Target, a bacterial DUF2924 domain-containing protein: MQIEIDFDVFKALTARRRSEAHNYNDVLREMLDLEKAVSDRVQGALSASGSTASGRGFPLRGGDLPNGTDLRASYKGEQFRAKIREGRWYDEQEREHSSPSAAASAISGTNVNGLRFWHARRPGDDEWLRLDILLAMPS

Starting binder, a 116-residue nanobody: QLQLVESGGGLVQAGGSLRLSCTASGSTNNVGWFRQGPGKEREFVAVIRGIGGRIYYVDSVKGRFTISRDNAKNTLYLQMNSLKSEDTAVYYCAAKSLANLRRVYWGKGTRVTVSS

Backbone model:
């Protein structure tokens, strides 16, 4: 099956490809939020290459945070940072946390909603978004 | 710049129904509703993800609220049934433009007040 697209559409789709194994149909399916019929092929390619830098992100209800995602929060006048690396959430001291709420509680010392506590920016995004908003409105 | 305009808010008694609308100035991808109650932070209510239309709700509105869209009219709807006092909030439409999927655009909000 084939469709005709103009050069501007082609450039935009190409800019969204993460790898050679991430073909144009994969990009379109992600944009249309369709079932991931290609996940086995992409997963197999990532495993065969031995690359973990572009592997599965940090899992959350509603979607993964991609590797390279930056996170920040302000608490009592101080700024705190975190990063998603190799599918894991690391704070500034390289401590791993199991969830956004666990990471937030480590800072505040109380139960807090980590999805509202943290702001995040995916690789390539233009803006920081509160984490619950970012997860509800994936790229 | 994508513009979003909400309408349909108002005062309604508990147990009642209300339908919100949001008209977008252009084609959208992810679209959804958020709300901010008195003294609370803005919270997720419902989203239609992508043009393929996968739908998610916050647990507190499941079975009572229905999100839908009409792509031909660039319009998003929220049907709110069995309204409760805790549903009182300013309701915001949010969307990503097909022209710029890296940014979320927001409407100015429409107020919903549920009286007991």
């Amino acid at each position: 099956m084939q469709i005709e697209i103009d050069f501007d559409v082609f450039k935009a789709l190409t800019a969204r490809r993460r790898s050679e194994a991430h073909n144009y149909n994969d990009v379109l399916r992600e944009m249309l939020d369709l079932e991931k019929a290609v996940s086995d092929r992409v997963q197999g390619a990532l495993s065969a290459s031995g690359s973990t830098a572009s592997g599965r992100g940090f899992p959350l209800r509603g979607g993964d945070l991609p590797n390279g995602t930056d996170l920040r929060a302000s608490y009592k006048g101080e700024q705190f940072r975190a990063k998603i690396r190799e599918g894991r959430w690391y704070d500034e001291q390289e401590r791993e946390h199991s969830s956004p709420s666990a990471a937030a509680s480590a800072i505040s010392g109380t139960n807090v909603n980590g999805l509202r506590f943290w702001h995040a920016r995916r690789p390539g995004d233009d803006e920081w978004l509160r984490l619950d908003i970012l997860l509800a409105m994936p790229s | 710049q994508l513009q979003l305009v909400e309408s349909g808010g108002g005062l309604v008694q508990a147990g009642g129904s209300l339908r919100l609308s949001c008209t977008a100035s252009g084609s959208t991808n992810n679209v959804g509703w958020f709300r901010q109650g008195p003294g609370k932070e803005r919270e997720f209510v419902a989203v239609i993800r992508g043009i393929g239309g996968r739908i998610y709700y916050v647990d507190s509105v499941k079975g009572r609220f229905t999100i839908s869209r009409d792509n031909a009219k660039n319009t998003l709807y929220l049907q709110m049934n069995s309204l409760k006092s805790e549903d009182t909030a300013v309701y915001y439409c949010a969307a990503k433009s097909l022209a710029n999927l890296r940014r979320v655009y927001w409407g100015k909000g429409t107020r919903v007040t549920v009286s007991s």

The site lay mainly toward the target's C terminus, spanning a charged loop from R122 to R130, the hydrophobic helical residues I133 and A136, and the tail beginning at M137. Binder F34, F44 and W106 covered the hydrophobic pair, while binder E41 and E43 formed salt bridges with target R130 and R116, respectively. Numbering runs sequentially along each chain and follows no antibody scheme. All structures and effects on binding described here were computed, not measured in a laboratory.

The first variant changed L to R at position 101 of the binder, where leucine had no steady contact with the target. The interface was predicted to become stronger, and R101 was carried forward. Arginine found no steady partner either, so the contacts did not explain the gain.

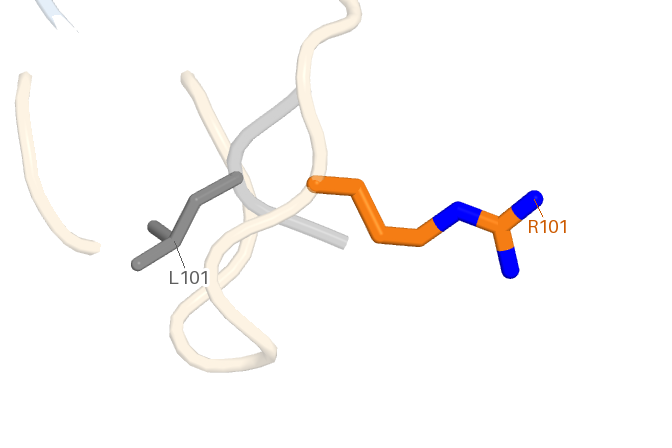
L to R at position 101, with the old side chain gray and the new one orange; target residues, blue in close-ups, are too distant to appear here. These views use one predicted model apiece and draw its polar contacts as dashes; only those that persist from model to model count as bonds in the text.

The next substitution was V to Q at position 104. Valine rested against target L129 and M137, and its backbone hydrogen-bonded to target E127. This variant was predicted to bind far worse than the best design so far, so V104 stayed. No reliable binding pose emerged. A longer, polar side chain probably fitted poorly between those hydrophobic neighbours.

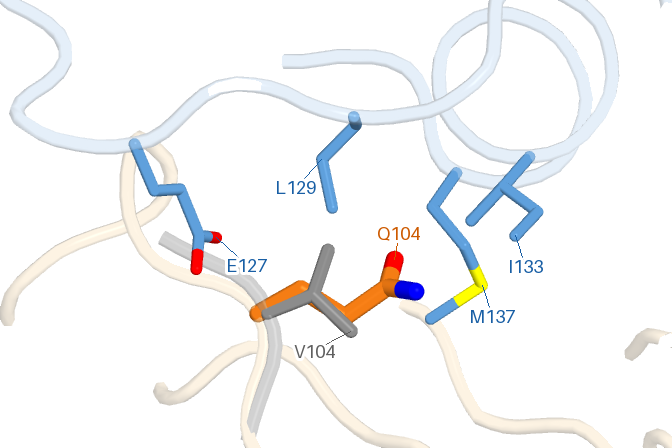
V to Q at position 104, overlaid on the earlier pose beside target E127, L129, I133 and M137.

N to D at position 30 replaced an asparagine that touched target M137 and hydrogen-bonded to the backbone of target P138. Against the best design so far, it won on predicted affinity and was kept. Aspartate still touched M137 and now lay against target S139, hydrogen-bonding to both its backbone and its side chain. Elsewhere, binder A94 gained contact with M137 and binder R101 with S139, while binder K96 lost its bond to P138 and binder V104 left M137. The new hold on the end of the tail probably outweighed these losses.

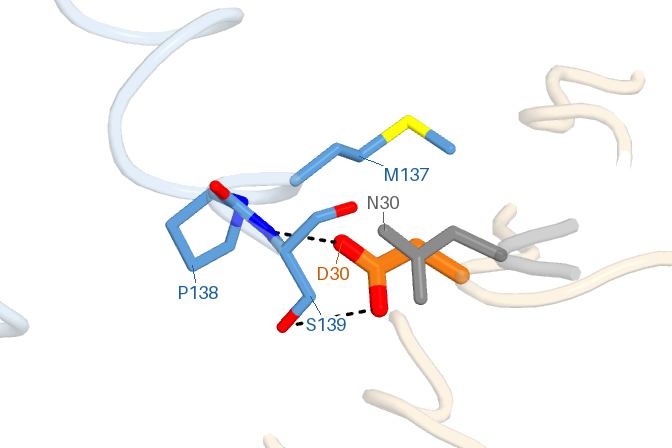
N to D at position 30, with target M137, P138 and S139.

With D30 and R101 in place, a variant combined V to M at position 31 with R to Y at position 102. V31 only grazed target M137, whereas R102 lay along target G124, D125 and D126, holding D126 through a salt bridge and a hydrogen bond between backbones. I judged the pair a heavy loser for predicted binding, and neither substitution was kept. The complex could not be modelled with confidence. Loss of the salt bridge was a plausible cause, but this variant could not separate the two changes.

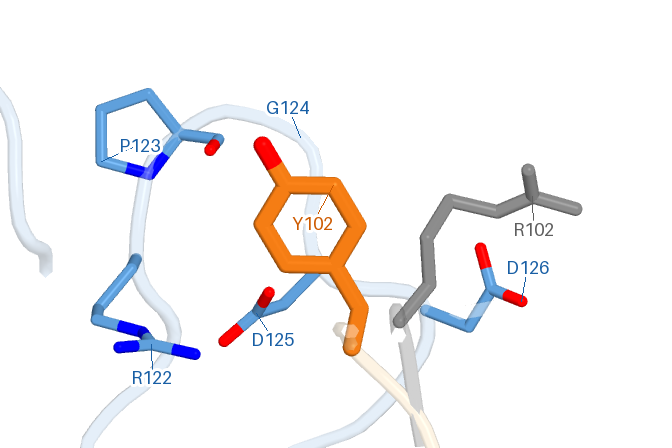
R to Y at position 102 from the paired variant, overlaid on the earlier pose beside target R122 through D126.

D to I at position 30 replaced the aspartate that touched target M137 and hydrogen-bonded to target S139. Affinity was predicted to fall sharply, and D30 stayed. Isoleucine sat against target M137 and P138 with no bonds to S139. Binder K96 and V104 recovered their earlier tail contacts, but binder R102 lost its contact with target D125 and its backbone bond to target D126. Since asparagine and aspartate both hydrogen-bonded to the tail, hydrophobic contact alone seemed a poor replacement.

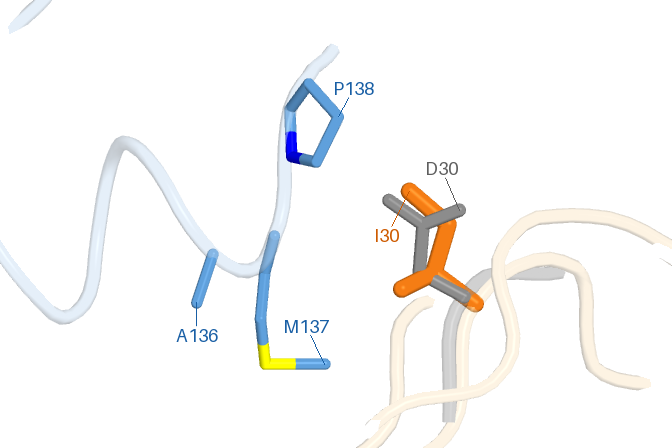
D to I at position 30, with target A136, M137 and P138.

R to Y at position 102 was then made alone, replacing the arginine that followed the target loop and paired with D126. The modelled interface became far weaker, and R102 was retained. Again there was no dependable pose, so tyrosine was enough to do the damage without the change at position 31. A rigid, neutral ring was probably a poor match for a loop carrying consecutive acidic residues.

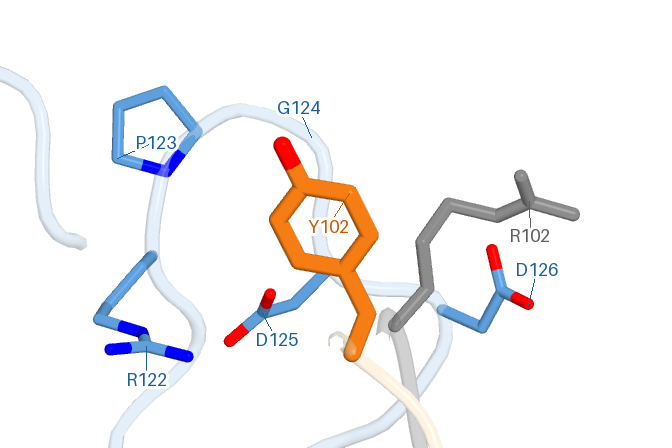
R to Y at position 102 alone, overlaid on the earlier pose beside target R122 through D126.

G to W at position 50 put a large ring where glycine had made no lasting target contact. The variant was predicted to bind worse and was set aside. Tryptophan did reach target M31, so the contacts alone did not account for the decline. The binder loop may have needed glycine's small size or backbone freedom.

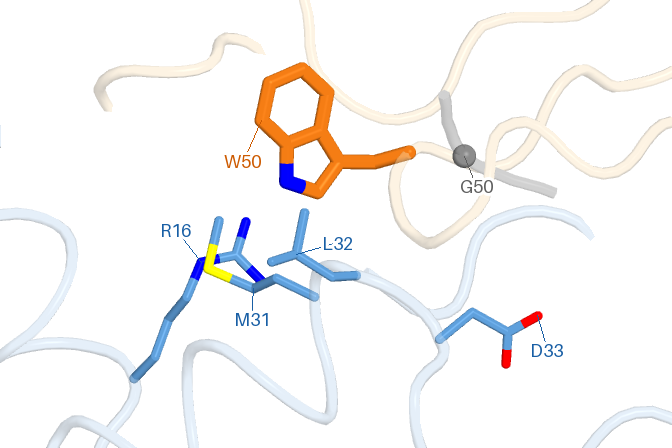
G to W at position 50, with target R16, M31, L32 and D33.

K to W at position 96 replaced a lysine that leaned on target M137 and hydrogen-bonded to the backbone of target M137 and S139, while sitting near the like charge of target R122. It lost to the best design so far by a wide margin in computed affinity, and K96 stayed. No trustworthy pose was found. Lysine's bonds to the tail probably mattered more than any repulsion, and the bulky indole may also have crowded the site.

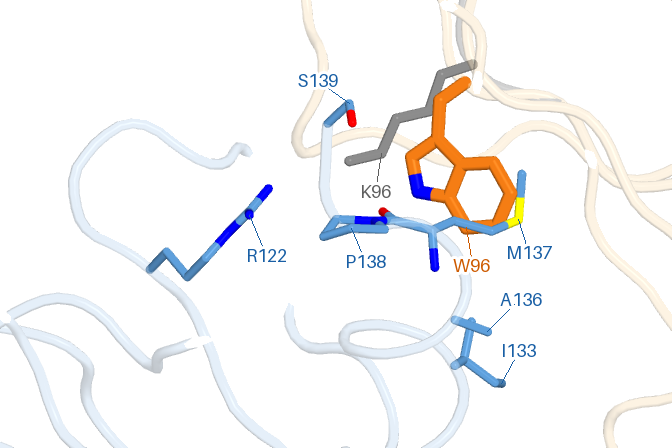
K to W at position 96, overlaid on the earlier pose near target R122, I133 and A136 through S139.

A to Y at position 94 enlarged a small residue in contact with target M137. I counted it a major loss for predicted binding, and A94 was retained. The binder could not be placed confidently on the target. A space that suited a methyl group likely had no room for a phenol ring.

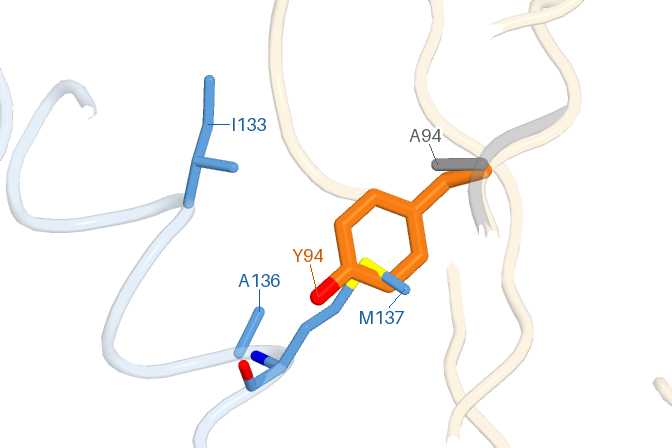
A to Y at position 94, overlaid on the earlier pose near target I133, A136 and M137.

K to Y at position 96 again replaced the lysine bonded to the target's tail, this time with a ring bearing a hydroxyl. Affinity was expected to drop steeply, and the substitution was discarded. As with tryptophan, the pose was uncertain. Both results suggested that a slender, flexible hydrogen-bond donor suited this spot better than an aromatic ring.

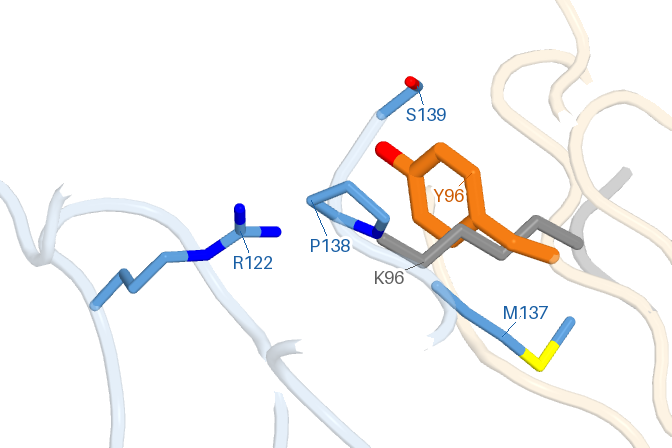
K to Y at position 96, overlaid on the earlier pose near target R122, M137, P138 and S139.

Another variant paired G to F at position 52 with R to N at position 101. G52 just brushed target L32, and R101 touched target S139. The interface was predicted to strengthen, and both substitutions joined D30 in the best design so far. Phenylalanine settled against L32, while asparagine touched target R16 and S139 and hydrogen-bonded through its backbone to target R122. Binder N29 and K96 also came to rest against S139, and binder R49 gained a salt bridge with target D33 while losing its bond to the backbone of target A136. Hydrophobic contact at L32 and less positive charge near the target arginines could each have helped, but neither substitution was tested alone.

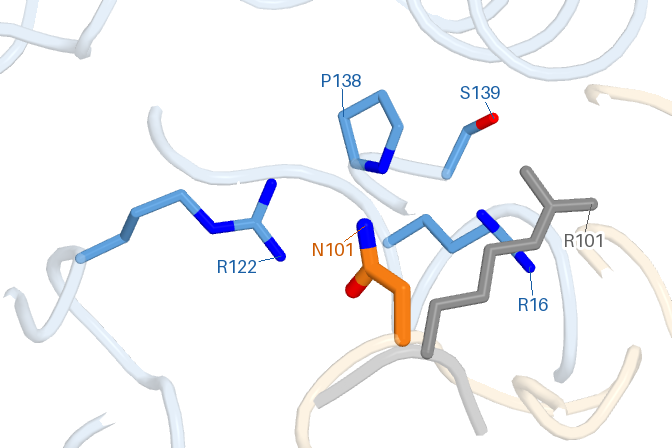
R to N at position 101 from the paired variant, with target R16, R122, P138 and S139.

N to L at position 101 came together with R to K at position 102. N101 had contacted target R16, R122 and S139, and R102 had held the target loop at D126. This variant was predicted to bind far worse and was dropped. Leucine kept only the R16 contact. Lysine preserved the loop contacts and backbone bond but, despite its charge, made no salt bridge. Binder N29 also let go of S139. Lost polar contacts at either position could have been responsible.

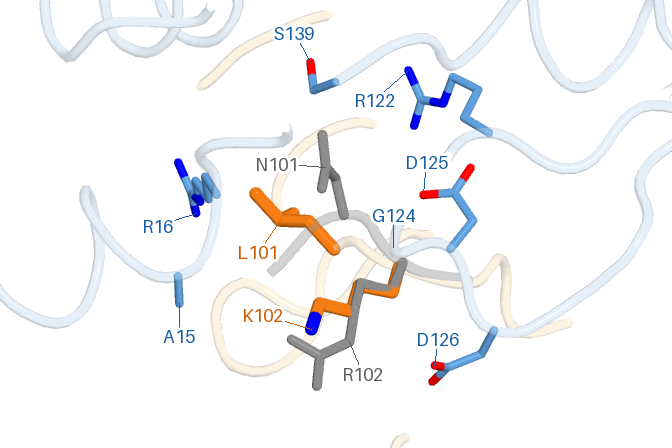
N to L at position 101 and R to K at position 102, near target R16, R122, G124 through D126, and S139.

N to K at position 101 was combined with R to H at position 103. The asparagine had the same partners as before, while R103 lay against target D126 and E127 and formed a salt bridge with D126. The pair lost heavily on predicted affinity against the best design so far and was not kept. Lysine turned toward target E30 and D33, forming a salt bridge with D33 as binder R49 lost its own. Histidine hydrogen-bonded to E127 but left D126, and binder N29 again released target S139. The new bonds apparently did not repay those displaced, though the blame could not be divided.

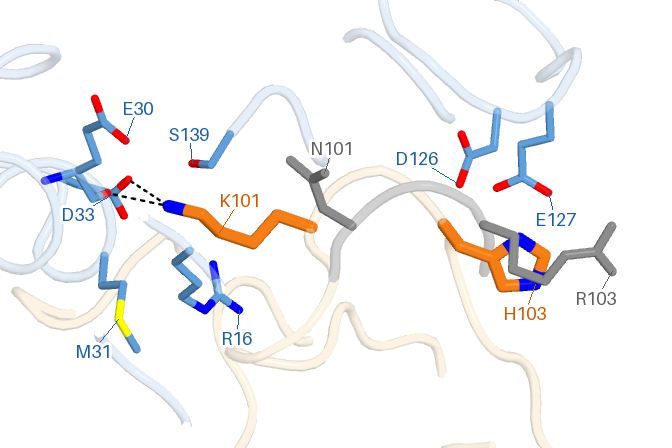
N to K at position 101 and R to H at position 103, near target R16, E30, D33, D126, E127 and S139.

N to R at position 29 replaced an asparagine that touched target S139 and hydrogen-bonded to its backbone. I rated it a large setback for predicted binding, and N29 stayed. Arginine kept the hydrogen bond but brought a positive charge close to target R16. Binder S97 lost its backbone bond to R16, and binder R49 lost its links to target D33 and G62. Repulsion probably unsettled this side of the interface.

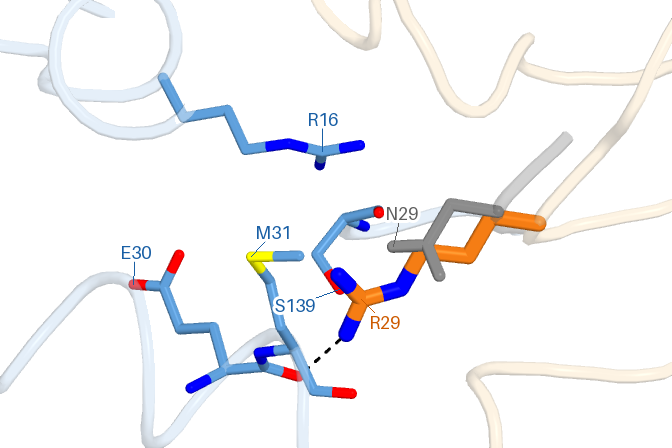
N to R at position 29, with target R16, E30, M31 and S139.

A to I at position 95 enlarged a residue that scarcely reached target M137. Computed affinity decreased greatly, and A95 was retained. Isoleucine's contact with M137 was just as marginal, while binder N29 lost its hold on target S139 and binder D30 no longer rested against it. The branched side chain may have disturbed the binder's own packing and shifted the loop that met the tail.

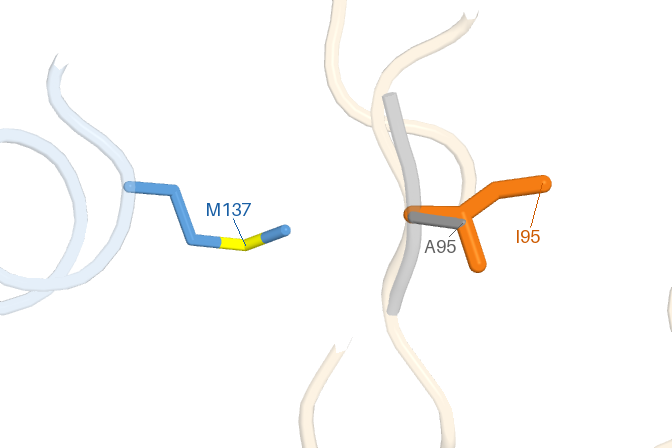
A to I at position 95, with target M137.

The best design overall carried N to D at position 30, G to F at position 52 and L to N at position 101. It was predicted to bind far better than the start, with a confidently modelled interface.

Its sequence: QLQLVESGGGLVQAGGSLRLSCTASGSTNDVGWFRQGPGKEREFVAVIRGIFGRIYYVDSVKGRFTISRDNAKNTLYLQMNSLKSEDTAVYYCAAKSLANNRRVYWGKGTRVTVSS

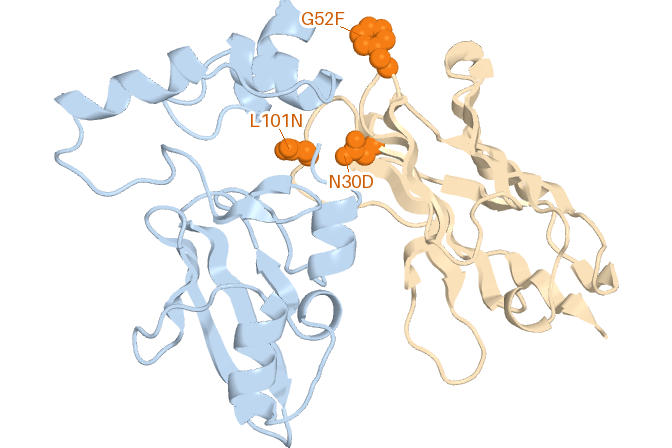
The whole final complex, with the target pale blue, the binder pale orange and the side chains that differ from the start as orange spheres.

Taken together, the predictions favored a binder that held the target's tail, M137 to S139, with polar side chains: N29, D30 and a flexible K96. The target's acidic loop was best matched by arginine at binder position 102 and probably 103, both paired with target D126. Binder V104 suited the hydrophobic surface at target L129, alongside binder F34, F44 and W106 over the nearby helix, although those aromatics and the salt bridges from binder E41, E43, R49 and R54 were never varied. Hydrophobic F52 against target L32 and neutral N101 beside target R16 were favored as a pair. The predictions argued against bulk at binder positions 50, 94 and 95, aromatic rings at 96 and 102, a hydrophobic residue at 30, a polar one at 104, and positive charge at 29. A new contact was generally not worth loosening the hold on the tail or the acidic loop.